Editing a nanobody against an HTH LytTR-type domain

The target is an HTH LytTR-type domain-containing protein from Bacillota: MKYYKEVFKKRIAVKVKRQHRYLEINDIMYVESDKHVLNIHLKDSRVIQTTEKLSELEKTINSKRFIRCYQSYLVNMDYIKDAKTDFILSNDIRIPIRVRGRKEIIERYHKYYSAERMNDHL

The starting nanobody, numbered sequentially along its chain: QVQLVESGGGLVRPGGSLRLSCAASGSISSFSNMGWYRQAPGKQRELVARIFSSGYTVYADSVKGRFTISRDNAKNAVYLQMNSLKPEDTAVYYCNAIKAKGEDPDYWGQGTQVTVSS

Computed backbone of the complex, before any changes:
Amino acid sequence: MKYYKEVFKKRIAVKVKRQHRYLEINDIMYVESDKHVLNIHLKDSRVIQTTEKLSELEKTINSKRFIRCYQSYLVNMDYIKDAKTDFILSNDIRIPIRVRGRKEIIERYHKYYSAERMNDHL
Amino acid sequence: QVQLVESGGGLVRPGGSLRLSCAASGSISSFSNMGWYRQAPGKQRELVARIFSSGYTVYADSVKGRFTISRDNAKNAVYLQMNSLKPEDTAVYYCNAIKAKGEDPDYWGQGTQVTVSS
């Protein structure tokens, strides 16, 4: 199970202090837009800051595993462990889900975690 | 570390009922979603039902209206009530629990056999 997931790795380039840094999208837990910077939160607790727009980073990531659940948040669904009025991540961080369209966002999470057959995840 | 143990399987005639139980050795309150899969000989393991901590449920089309999944966090257990059983429901039934896909492996029980036959 675990080894099969790692076959579909993707790396992206982000601009950090006038240089490019390459990140595995599988390591990105969530991205937060804060004022004029994006905080890219990695699963190992590192935070990478970039000045790119969140919408542009979302396009660069280009992965169905990522969900724009709030204007200032992009979340990797691999790290969601629960959903209430917010998403609760594996490190217990809570990410708001916008009120408008909340049902559809939570449904996408439910669908993501409800594989119909094992070969979809092998 | 959590272990899942299924029980309640057995032999039943078509049209009968069975109730499967999945007991967890650890607290299931830390698992947002738990479910049942089944595997018949020569077939892929397939989803039967899944329940989220919110109470939201998902069912395979083949069991809708006949099976009901429920969870009892106080008893650390998940249940599958199976009514109107058909020979096509014959399989090994596995309990499954997931925390977050990116951090932990899926947790699976050893399975319990359900046989629907005259």

All structures and binding effects described here are computed, not measured.

Problem: The starting design is the first reference. Its CDR2 residue Phe52 rests against Tyr109, His110 and Tyr113 on a target helix. Is the F52Y variant worth pursuing for binding?

Solution: No, it is predicted to bind far worse. No reliable pose emerges, so its contacts are unknown. The added hydroxyl may be hard to accommodate at the ring's tip.

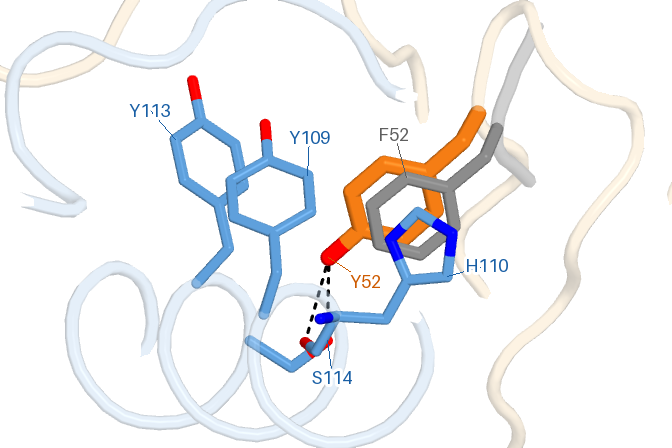
F52Y beside target Tyr109, His110 and Tyr113, with the old side chain gray, the new one orange and target residues blue. Dashes in these pictures mark polar contacts in a single prediction; the text follows the consensus of the predictions, so the two can differ.

Problem: F52M replaces the same helix-facing ring with a flexible chain. True or false: relative to the reference, it would favor binding.

Solution: False; predicted binding falls sharply, and the pose is uncertain. Methionine is hydrophobic, but probably cannot replace a flat face among the target's aromatic side chains.

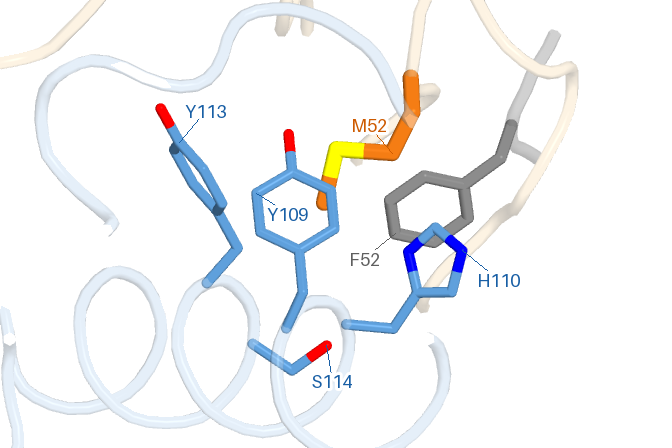
F52M with target Tyr109, His110 and Tyr113.

Problem: F52N puts a small amide against that aromatic patch. Would you keep the variant or drop it?

Solution: Drop it; modelled binding suffers badly, with no trustworthy placement. Asparagine likely covers too little of the patch and is costly to pull out of water.

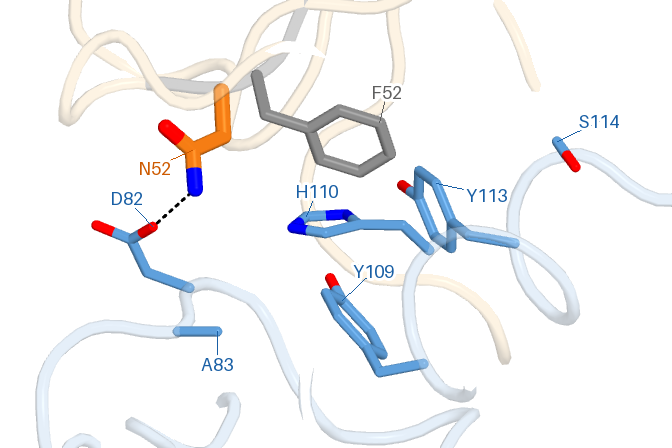
F52N with target Asp82, Tyr109, His110 and Tyr113.

Problem: The binder's Arg50, in CDR2, hydrogen-bonds to the backbone of target Tyr113 and leans on Ser114. May I ask whether R50W is bad news for binding?

Solution: Yes, the prediction is very bad news, and the docking is unresolved. A rigid, bulky indole probably cannot reproduce arginine's long polar reach.

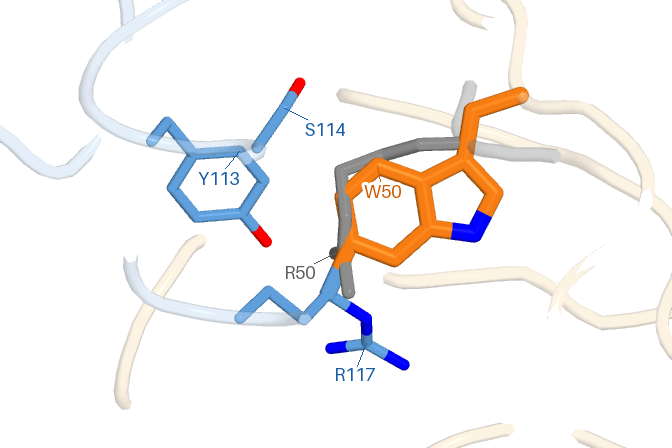
R50W with target Tyr113, Ser114 and Arg117.

Problem: Glu103, in the binder's CDR3, lies against the target's loop residues Tyr79 and Ser90. Is E103S worth pursuing?

Solution: Yes, it is predicted to bind better, and it becomes the reference. Ser103 hydrogen-bonds to target Ser90, and the binder's framework Leu47 gains contact with target Ala115. A short, neutral hydroxyl may suit this spot better than a carboxylate with no charged partner.

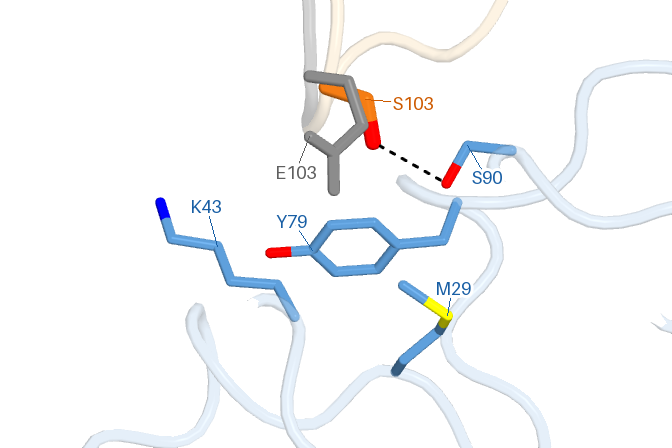
E103S with target Tyr79 and Ser90.

Problem: The binder's Phe52 still meets target Tyr109, His110 and Tyr113. True or false: F52W would favor binding over the reference.

Solution: False; it is computed to disfavor binding. Trp52 keeps those neighbors, reaches target Asp82 and hydrogen-bonds to Tyr109, but the pose shifts. The binder's Ser32 loses its bond to Tyr109, its Tyr37 loses one to the target's Ala115 backbone, and its Arg50 approaches the like-charged target Arg117. In this setting, those costs seem to outweigh the gains.

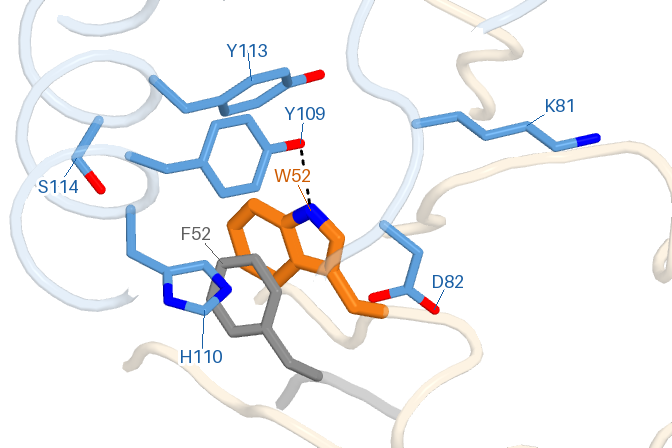
F52W with target Asp82, Tyr109, His110 and Tyr113.

Problem: The binder's Tyr56, in CDR2, sits against target His110. Y56F removes its hydroxyl. Would you keep or drop this edit?

Solution: Drop it; expected binding suffers greatly, and no dependable pose is found. The contacts do not explain this, since the hydroxyl had no identified hydrogen-bond partner.

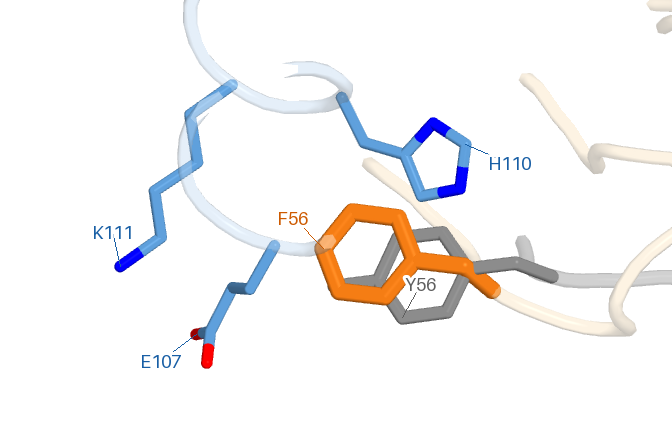
Y56F with target Glu107, His110 and Lys111.

Problem: Asn33, in the binder's CDR1, only grazes target Tyr113. Might I ask whether N33Q is bad news?

Solution: Yes, it is bad news for predicted binding. Gln33 makes fuller contact with Tyr113, but the pose moves, and the neighboring Ser32 loses its hydrogen bonds to target Lys81 and Tyr109. The extra length may push CDR1 out of register.

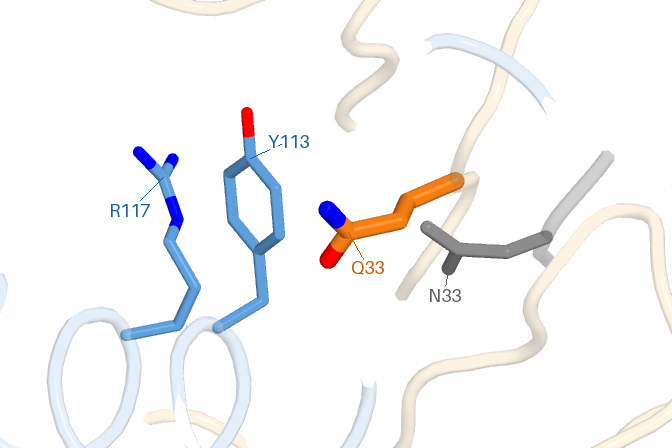
N33Q with target Tyr113 and Arg117.

Problem: F52L offers a branched hydrocarbon to target Tyr109, His110 and Tyr113 in place of the binder's phenyl ring. Is it worth pursuing?

Solution: No, computed binding is far worse, and the placement is doubtful. As with methionine, hydrophobicity alone appears insufficient.

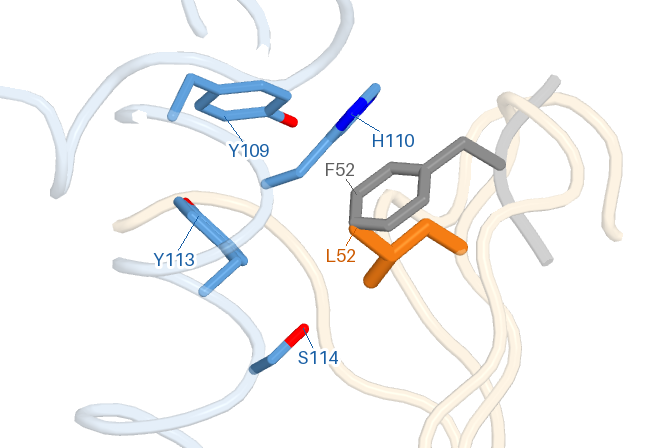
F52L with target Tyr109, His110 and Tyr113.

Problem: The binder's Val58, in CDR2, touches target Ser114. True or false: V58Y would favor binding relative to the reference.

Solution: False; predicted binding is about the same, so the reference stays. Tyr58 still touches Ser114. In a shifted pose, binder Ser32 gains a hydrogen bond to target Asp82, while framework Tyr37 and Arg45 lose theirs to target Ala115 and Met118. The changes may roughly cancel.

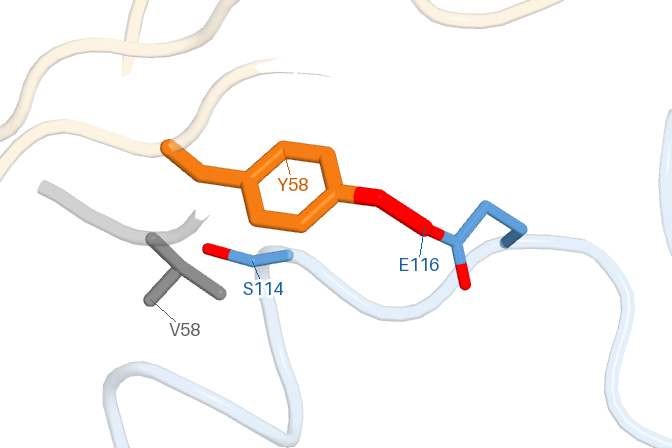
V58Y with target Ser114 and Glu116.

Problem: F52I sets a side chain that branches near the backbone where the binder's Phe52 meets the target helix. Keep it or drop it?

Solution: Drop it; modelled binding suffers severely. There is no credible pose to inspect, but the result fits a preference for a broad aromatic face here.

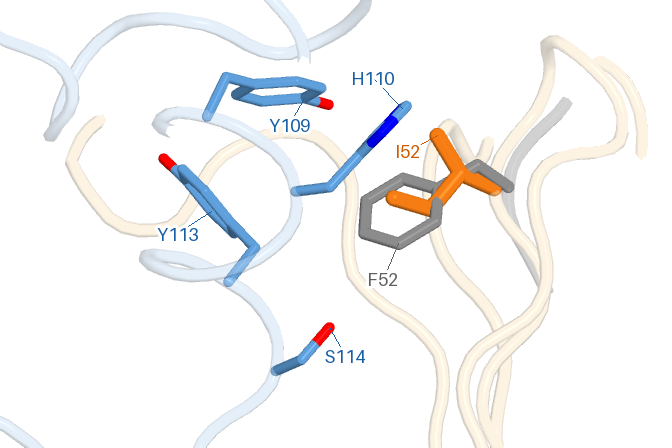
F52I laid onto the earlier design's pose, with target Tyr109, His110 and Tyr113.

Problem: In the reference, CDR1's Ser32 hydrogen-bonds to target Tyr109 and the Lys81 backbone, and touches Asp82. If you don't mind my asking, is S32T bad news?

Solution: No, it is neither good nor bad for predicted binding, and the reference is unchanged. Thr32 holds no consistent target contact, which suggests that the serine's bonds contribute little net benefit in this design.

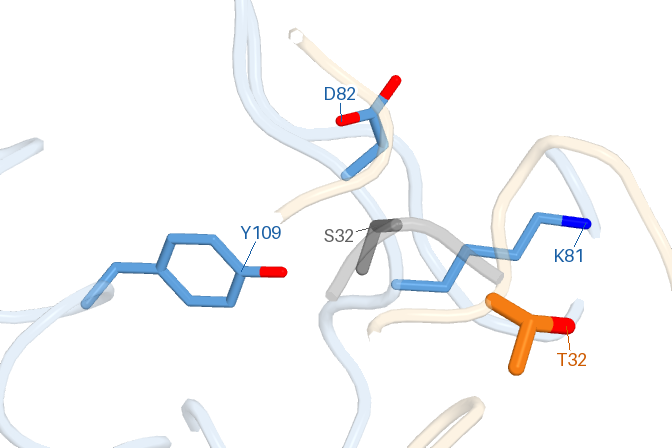
S32T with target Lys81, Asp82 and Tyr109.

Problem: Ala100, in the binder's CDR3, nestles against target Tyr79 and Lys81. Is A100G worth pursuing?

Solution: No, it is expected to bind far worse. Gly100 merely brushes Lys81 and the pose shifts, breaking the framework bonds from Tyr37 and Arg45. A new salt bridge from binder Asp106 to target Arg117 does not make up the difference. Losing the methyl probably removes a close fit and loosens the loop.

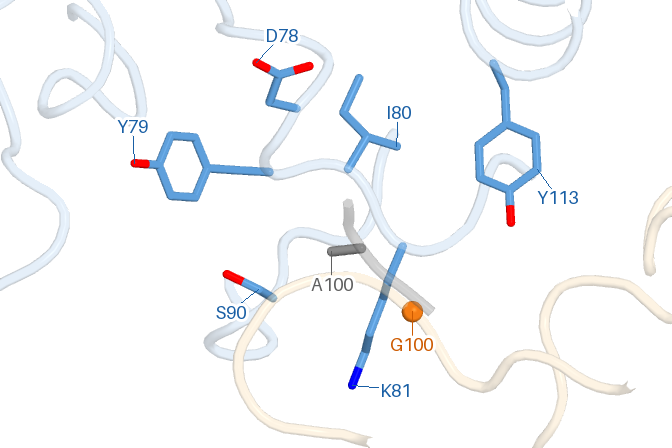
A100G with target Tyr79, Lys81 and Ser90.

Problem: The binder's Lys101, in CDR3, hydrogen-bonds to target Asp78, Tyr112 and Tyr113, each time involving backbone atoms, and lies along Tyr113. True or false: K101P would favor binding.

Solution: True, according to the prediction, and this variant becomes the reference. In a new pose, Pro101 fits against target Tyr79, Lys81 and Tyr113, and its backbone bonds to Ser90. Binder Asp106 gains a salt bridge to target Arg117 and a hydrogen bond to Asn119, although the Tyr37 and Arg45 bonds are lost. Proline may stiffen CDR3 in a useful shape while adding nonpolar contact.

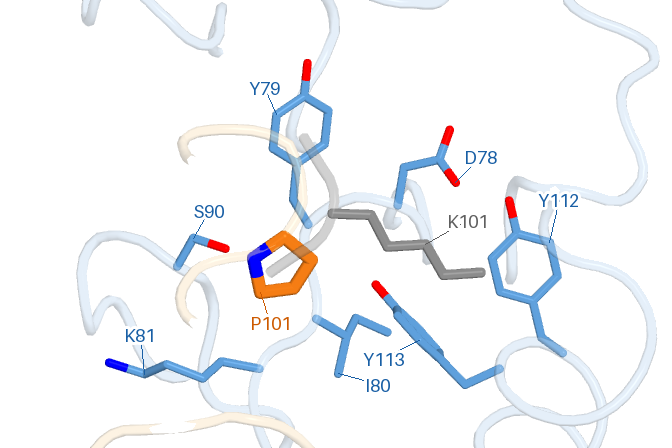
K101P with target Asp78, Tyr79, Lys81, Ser90 and Tyr113.

Problem: The reference now carries E103S and K101P, with its Phe52 against target Tyr109, His110 and Tyr113. Would you keep or drop F52W?

Solution: Keep it; computed binding improves, making this the reference. Trp52 touches target Asp82, His110 and Tyr113 and hydrogen-bonds to Tyr109. As the pose adjusts, binder Ser30 bonds to target Lys81 and Asn33 to Tyr113, while Arg50 loses its bond to Tyr113. Only K101P separates this trial from the earlier F52W, so proline seems to let the larger ring pay off. Perhaps this is because the Tyr37 bond that tryptophan broke before is already gone.

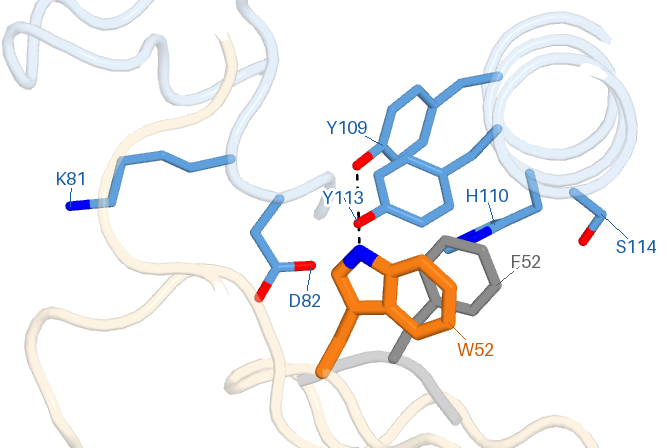
F52W with target Asp82, Tyr109, His110 and Tyr113.

Problem: The binder's Val58 now contacts Leu122, at the end of the target chain. May I ask whether V58L is bad news?

Solution: Yes, modelled binding is worse. The pose shifts, and Leu58 meets target Ser114 instead. Since tyrosine was tolerated earlier, size alone is an unlikely cause; losing the Leu122 contact available in this pose may be the cost.

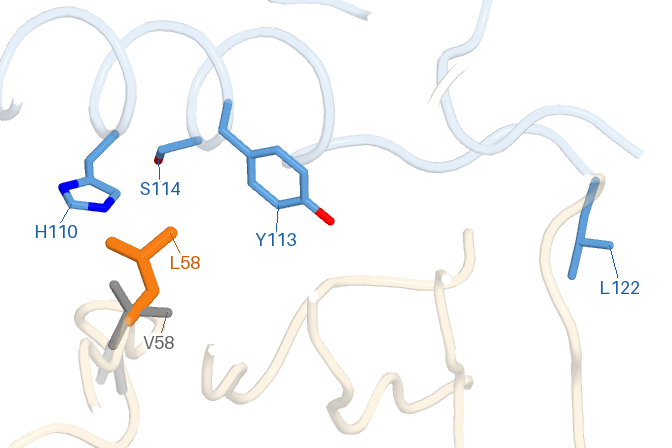
V58L with target Ser114 and Leu122.

Problem: Ser53, in the binder's CDR2, hydrogen-bonds through both backbone and side chain to Asp82 on a target strand. Is S53N worth pursuing?

Solution: No, it is predicted to bind worse. Asn53 loses those bonds and hardly reaches Asp82. The longer amide probably cannot match the geometry with which serine holds a carboxylate.

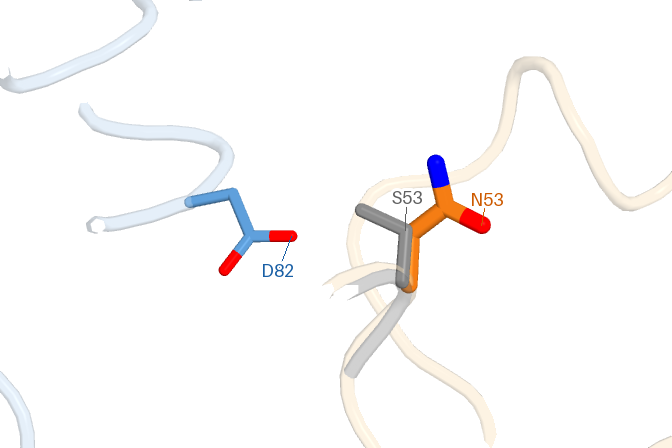
S53N with target Asp82.

Problem: The binder's Ala100 now rests against target Ser90. True or false: A100F would favor binding over the reference.

Solution: False; it is predicted to disfavor binding strongly. Phe100 touches target Tyr79, Lys81 and Ser90, but the pose moves, and binder Pro101 and Ser30 lose their hold on Lys81. With glycine also faring badly, the space seems suited to about a methyl group.

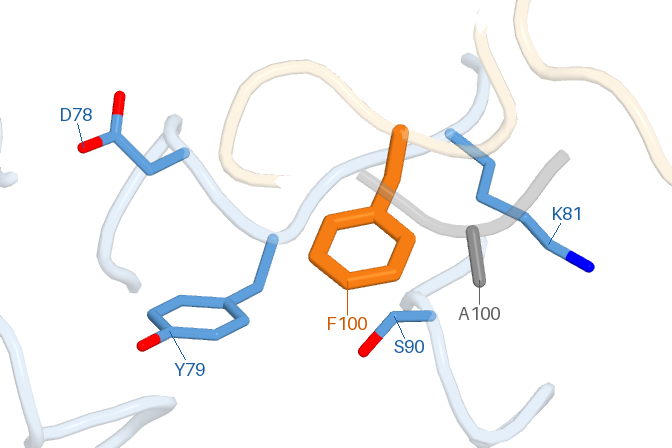
A100F with target Tyr79, Lys81 and Ser90.

The best design overall carries E103S, K101P and F52W. It is predicted to bind far better than the start, with a confidently modelled interface: QVQLVESGGGLVRPGGSLRLSCAASGSISSFSNMGWYRQAPGKQRELVARIWSSGYTVYADSVKGRFTISRDNAKNAVYLQMNSLKPEDTAVYYCNAIKAPGSDPDYWGQGTQVTVSS

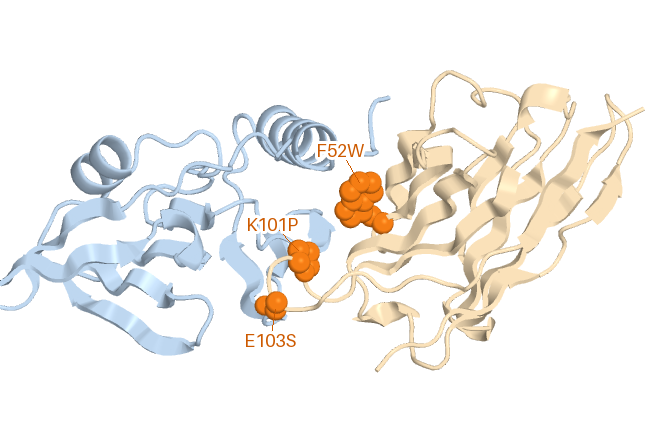
The final complex, with the target pale blue, the binder pale orange and side chains that differ from the start as orange spheres.

What does this target want from a binder? The predictions favor a broad aromatic at binder position 52 against the helix bearing Tyr109, His110 and Tyr113: phenylalanine at first, and tryptophan once Pro101 is present. Beside it they favor Tyr56 on target His110, the short Asn33 bonding to Tyr113, and Ser53 holding Asp82, which Ser54 also bonds. Binder Arg50 is preferred to tryptophan, and ends up in a salt bridge with target Asp120 despite the nearby Arg117.

In CDR3, the predictions favor compact residues: Ala100 and Pro101 by target Ser90 and Lys81, and serine over glutamate at 103, although Ser103 keeps no steady contact in the final pose. The target's tail is held by binder Asp106 at Arg117, framework Tyr37 and Leu47 around Asn119 and Asp120, and Val58 at Leu122.

The predictions argue against aliphatic residues, asparagine or tyrosine at 52, phenylalanine at 56, longer side chains at 33 and 53, glycine or a bulky ring at 100, and leucine at 58 in the final pose. Extra contact at the edited residue is not enough, because its worth depends on how the rest of the binder settles.